The target is an SRPBCC family protein from Thermoleophilia bacteria.

Target sequence: MLGFSVLERSVTLDAPIDEVFRFHLDTRNAPLISPGNNEFVEIAGDFPVHLGSFVRLRVRQKPMPFAQTWVVRIADLEEPTLVTDVAERSPFAYWRHEHHFASDAAGGTVMTDHLEYRLPLGPLGVLADRLLVRHMLDRIFTERHRRTREHFATAP

The starting design was an 80-residue minibinder: DLELTDDQMIALLRVAIRQMRRNGGDDPDVRRRVAYLERLLRDVARAPDRRERSRLLRGFFDNPRNFRELAQAIFSPAPF

The target's site spans strands, loops and helices. Much of it is hydrophobic, including Phe66, Trp70, Phe92, Trp95 and a leucine-rich helical stretch around Leu132, with polar residues such as Gln61, Gln68, Arg139 and Arg144 mixed in. Every structure and change in binding here was predicted, not measured. Each mutant was made from, and compared with, the best design up to that point, called the parent sequence.

## Mutant 1: M20V

Relative to the parent sequence, M20V was predicted to bind worse. It put a shorter, branched side chain in the binder's first helix. Neither design could be placed reliably on the target, so contacts could not explain the result. Met20 stayed.

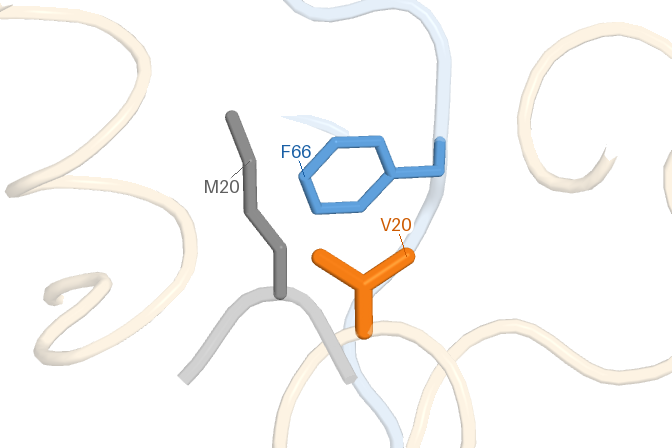
M20V near target Phe66, with the old side chain in gray, the new one in orange and the target residue in blue. The close-ups each come from a single predicted structure, whose polar contacts are dashed; the description keeps to bonds found in a majority of the models.

## Mutant 2: F67W, E69Q, P77L

Next to the parent sequence, the F67W, E69Q, P77L variant bound worse in the model. It enlarged a ring and removed a charge in the binder's fourth helix, and replaced a proline in its tail. The binding geometry remained uncertain, and all three were dropped.

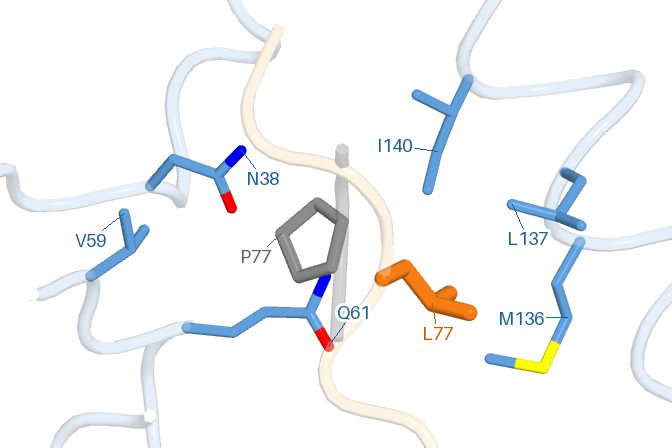
P77L with target Asn38, Val59, Gln61, Met136, Leu137 and Ile140.

## Mutant 3: F67R

Upon F67R, the complex was predicted to form more readily. The binder now had a credible position on the target, with its Arg67 against target Leu132. Arginine's long stem can cover a leucine while its charged tip stays in water, which may have suited this spot better than an aromatic ring. F67R was carried forward.

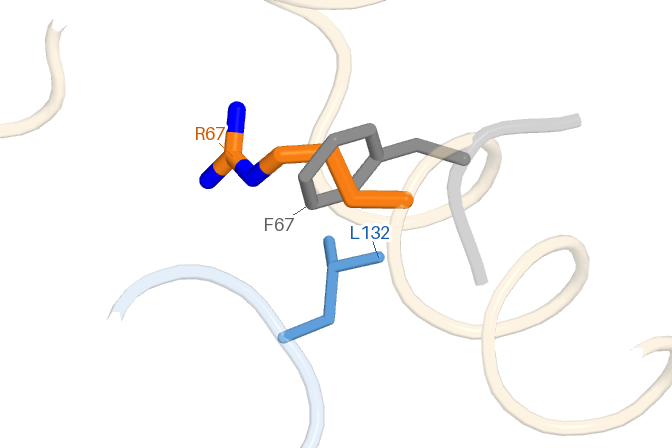
F67R beside target Leu132.

## Mutant 4: L4A, R68D, P77V

Relative to the parent sequence, L4A, R68D and P77V together improved predicted binding. Binder Arg68 had sat near target Arg139, and Asp68 turned that likely repulsion into a salt bridge. Binder Val77 kept most of the proline's hydrophobic contacts and added a backbone hydrogen bond to target Gln61. These gains may have outweighed the contacts with target Leu127 and Leu131 that L4A gave up. All three were kept.

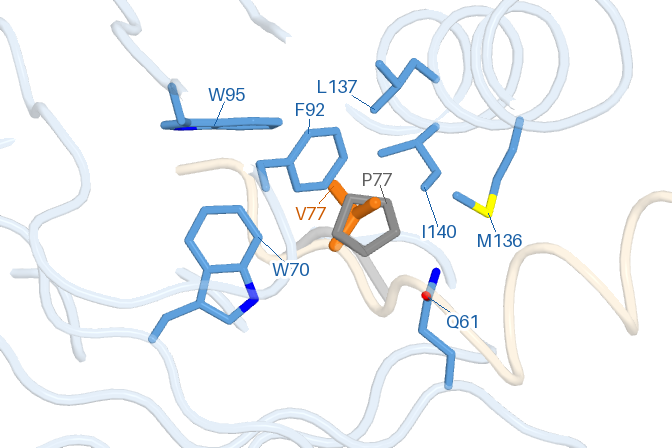
P77V with target Gln61, Phe92, Met136, Leu137 and Ile140.

## Mutant 5: F75E

Next to the parent sequence, the F75E variant was expected to bind worse. Binder Phe75 had rested against target Leu119, Pro120, Ala128 and Val133. Glutamate kept some of that packing and hydrogen-bonded to the backbone of target Phe92, but burying a charge among nonpolar groups probably cost more than the bond returned. Phe75 stayed.

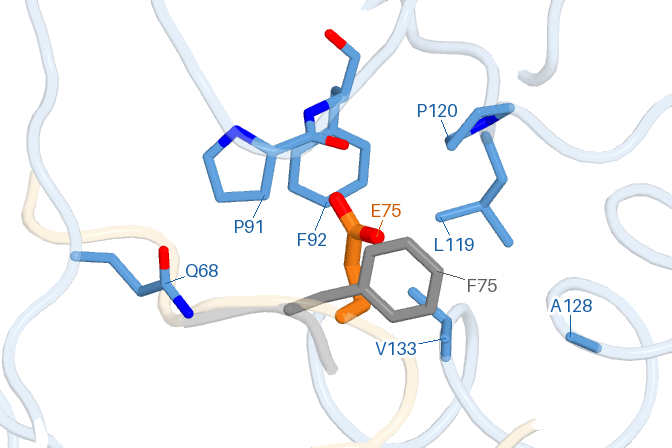
F75E with target Phe92, Leu119, Pro120, Ala128 and Val133.

## Mutant 6: D68Y, E69D

Upon D68Y and E69D, the modelled complex formed less readily. Binder Tyr68 lay against target Met136 and Arg139 but gave up the salt bridge, while the shorter binder Asp69 lost touch with target Pro63. Either loss could have mattered, and both substitutions were discarded.

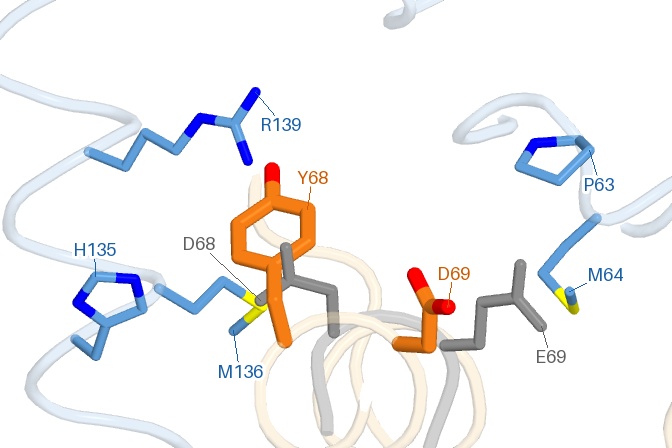
D68Y and E69D with target Pro63, Met136 and Arg139.

## Mutant 7: L70E

Relative to the parent sequence, L70E was predicted to bind far worse. Both side chains touched target Leu132, so the likely cause was chemistry: a leucine pair became an acid pressed against a hydrocarbon. The binder kept Leu70.

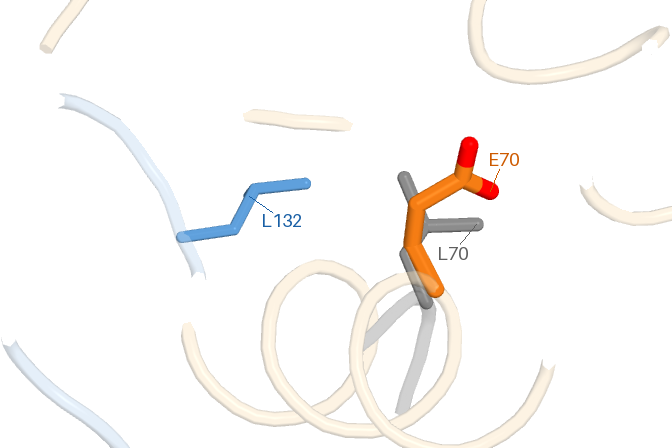
L70E beside target Leu132.

## Mutant 8: N23L, F80I

Next to the parent sequence, the N23L, F80I variant bound better in the model. Binder Phe80 had only grazed the target, whereas Ile80 settled against target Thr27 and Asp85 and made backbone hydrogen bonds to His99 and Arg144. Perhaps the smaller side chain let the chain end sit closer. Binder Leu23 gave target Phe66 a nonpolar partner and also reached Gln68. Both were carried forward, their separate contributions unknown.

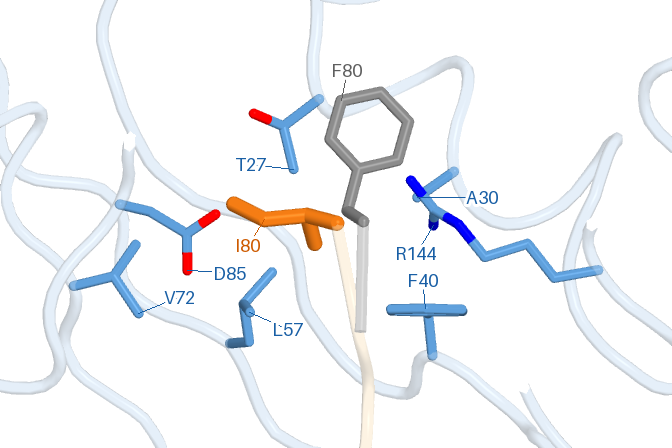
F80I with target Thr27, Ala30, Phe40, Asp85 and Arg144.

## Mutant 9: L2F, A78Y

Upon L2F and A78Y, the complex was expected to form less readily. Binder Phe2 lost the leucine's contacts with target Leu127, Arg130 and Leu131. Binder Tyr78 met target Trp70 in place of Phe40 and Val59. Either ring may have been too bulky for its position, and neither was kept.

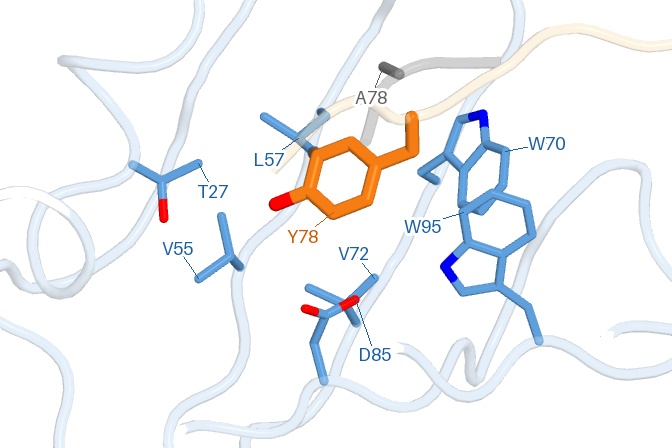
A78Y with target Leu57, Trp70, Val72 and Trp95.

## Mutant 10: I74L, P79A

Relative to the parent sequence, I74L with P79A was predicted to bind better. Binder Leu74 made a backbone hydrogen bond to target Gln68, which isoleucine had merely brushed. Binder Ala79 lost target Trp95 and Ile140 but held Phe141 and Arg144. Between them, binder Ser76 gained a hydrogen bond to the backbone of target Val59, suggesting a better-seated tail. Both substitutions joined the parent sequence.

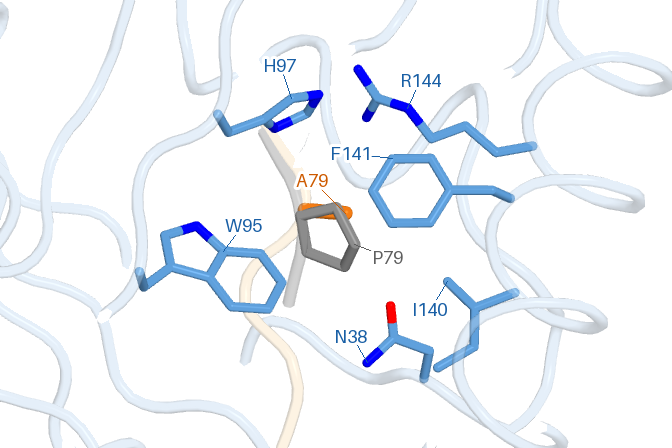
P79A with target Trp95, Ile140, Phe141 and Arg144.

## Mutant 11: E3D, R33Y

Next to the parent sequence, the E3D, R33Y variant had weaker computed binding. Binder Arg33 had lain along target Pro63 and Met64, but tyrosine found no lasting contact. Binder Asp3 offered only a glancing touch on target Arg130, and binder Ser76 lost bonds to target Val59 and Gln68. The pair was dropped.

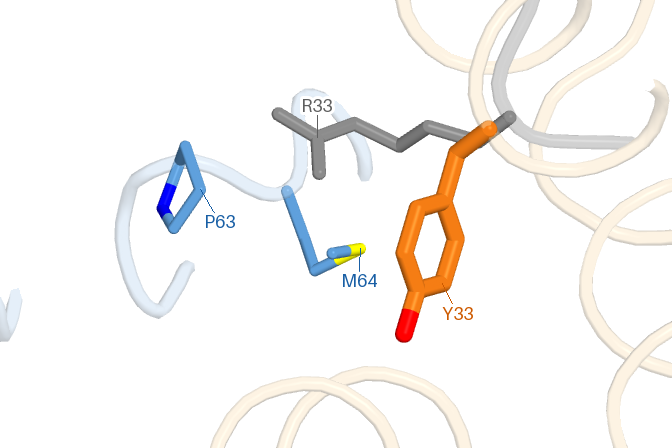
R33Y with target Pro63 and Met64.

## Mutant 12: V15T, S76G

Upon V15T and S76G, the modelled complex formed less readily. Binder Ser76 had hydrogen-bonded to target Val59, Gln68 and Trp70. Glycine, more flexible and lacking a hydroxyl, kept none of those bonds. The more polar binder Thr15 also loosened its contact with target Leu121. Neither was retained.

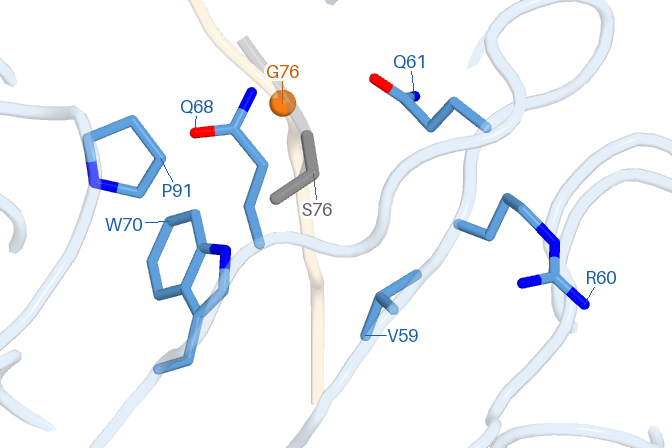
S76G with target Val59, Gln61, Gln68 and Trp70.

## Mutant 13: S76L, I80N

Relative to the parent sequence, S76L with I80N was predicted to bind far worse. Binder Leu76 traded the serine's hydrogen bonds for contact with target Phe66, binder Asn80 had no stable partner, and the binder shifted. Losing two anchors at once probably unseated the tail. Both substitutions were discarded.

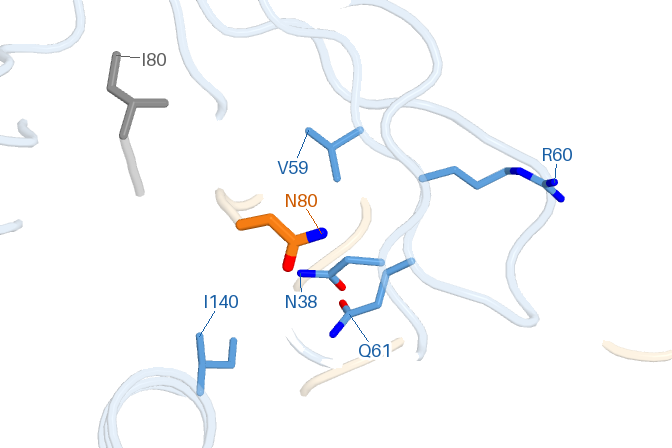
I80N, with the old binder laid onto the new pose, and target Asn38, Val59, Gln61 and Ile140.

## Mutant 14: V77E, A78E

Next to the parent sequence, the V77E, A78E variant bound far worse in the model. Binder Val77 had nestled among target Phe92, Trp95, Leu137 and Ile140, and binder Ala78 against target Trp70. The binder moved, and its glutamates paired with target Arg89 and Arg58 instead. Those salt bridges apparently could not replace the hydrophobic packing, and the parent sequence stood.

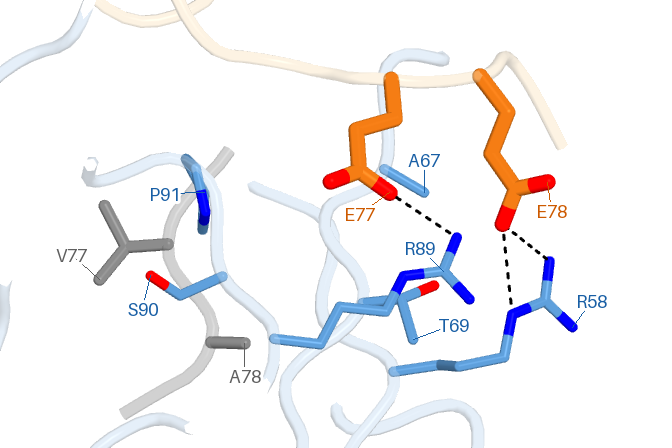
V77E and A78E, with the old binder laid onto the new pose, and target Arg58, Ala67 and Arg89.

## Mutant 15: R67Q, F75M

Upon R67Q and F75M, the complex was predicted to form less readily. Binder Gln67 hydrogen-bonded to target Arg139 but lacked the bond that arginine had by then made to the backbone of target Leu131. Binder Met75 gained target Met136 while losing Leu119, Pro120 and Val133, perhaps because it was narrower than the ring. The binder shifted, and neither substitution was kept.

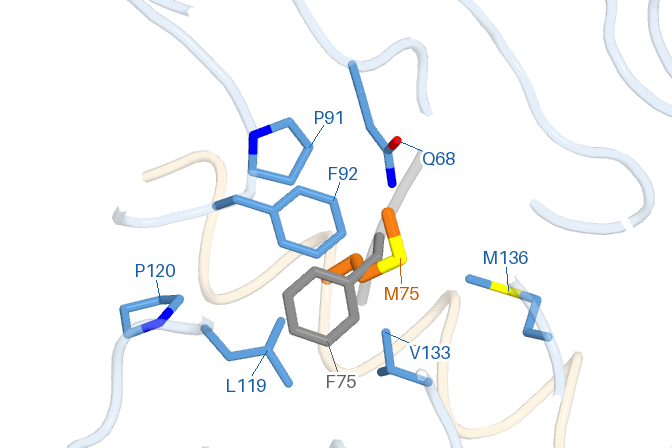
F75M with target Pro91, Phe92, Leu119, Pro120, Val133 and Met136.

## Mutant 16: A78P, A79P

Relative to the parent sequence, A78P with A79P weakened predicted binding. The local contacts did not explain this, since the prolines added packing, including on target Phe40, Leu57 and Ile140. Consecutive prolines may have constrained the tail unfavorably, as binder Ser76 lost its backbone bond to target Gln68. Both alanines stayed.

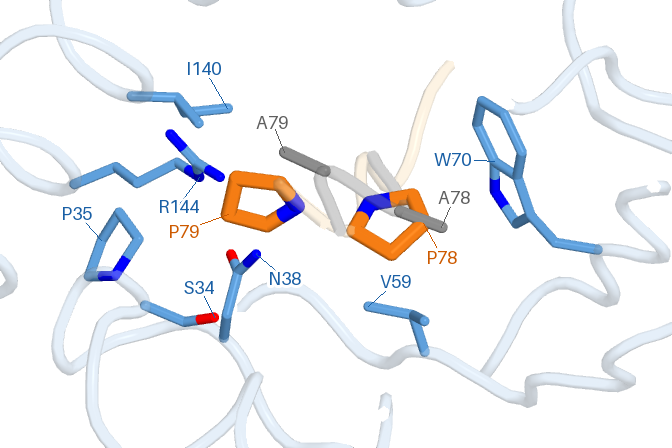
A78P and A79P with target Ser34, Pro35, Val59, Trp70, Ile140 and Arg144.

## Mutant 17: L12Q, F61Y, A73L

Next to the parent sequence, the L12Q, F61Y, A73L variant was expected to bind far worse. It could no longer be placed with confidence. Binder Leu12 had touched target Leu124, Ala128 and Leu132, while binder Phe61 and Ala73 had met target Leu131 and Met64, respectively. Polar glutamine among leucines was a plausible culprit, but the effects could not be separated. All three were dropped.

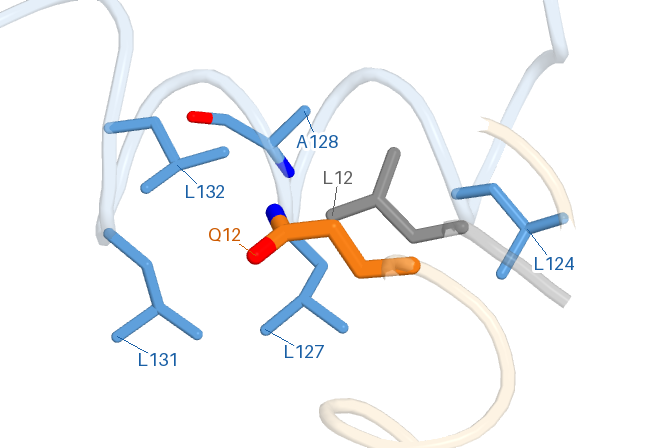
L12Q with target Leu124, Leu127, Ala128, Leu131 and Leu132.

## Mutant 18: M20V

Upon M20V, now in a different parent sequence, the modelled complex again formed less readily. Binder Met20 had spanned target Met64 and Phe66, whereas valine reached only Phe66, suggesting that length mattered. Binder Arg67 and Ser76 also lost hydrogen bonds to the target backbone. Met20 stayed.

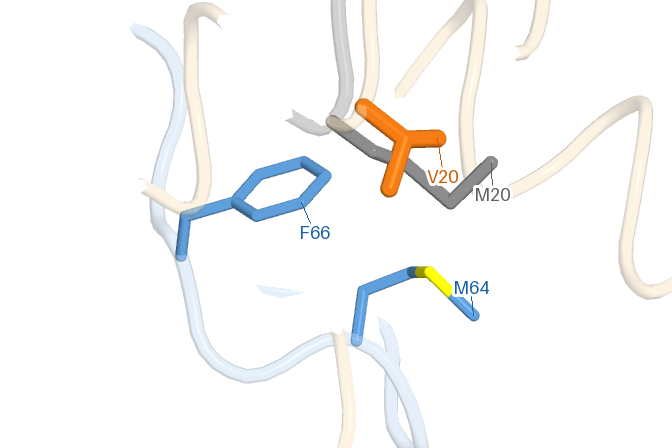
M20V with target Met64 and Phe66.

## What this target wants

The best design was mutant 10, which carried L4A, N23L, F67R, R68D, I74L, P77V, P79A and F80I. It was predicted to bind far better than the start, with a confidently modelled interface.

Final sequence: DLEATDDQMIALLRVAIRQMRRLGGDDPDVRRRVAYLERLLRDVARAPDRRERSRLLRGFFDNPRNRDELAQALFSVAAI

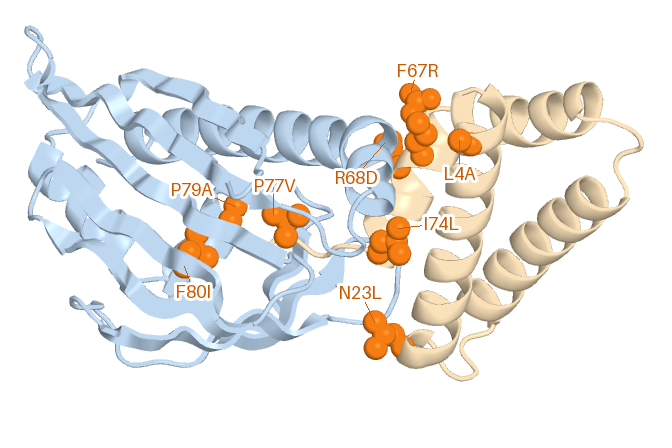
The final complex, with the target in pale blue, the binder in pale orange and side chains that differ from the start as orange spheres.

The predictions favored a binder tail that combined hydrophobic packing with hydrogen bonds. That meant an aromatic Phe75, a small hydroxyl-bearing Ser76, branched nonpolar Val77 and Ile80, and alanines between those two. The tail's backbone supplied many of the polar contacts.

Along the binder's helices, they favored nonpolar Leu12, Val15, Phe61 and Leu70 facing the target's leucines, and Met20 and Leu23 against target Phe66. Charge suited particular places: binder Asp68 opposite target Arg139, binder Arg67 beside target Leu131 and Leu132, and binder Arg33 along target Pro63 and Met64.

Many of these preferences came from grouped substitutions and remain tentative. The clearest warnings, each from a single substitution, were against glutamate at binder positions 70 and 75 and valine at 20. The predictions also disfavored an acidic or proline-stiffened tail, even when it made new contacts.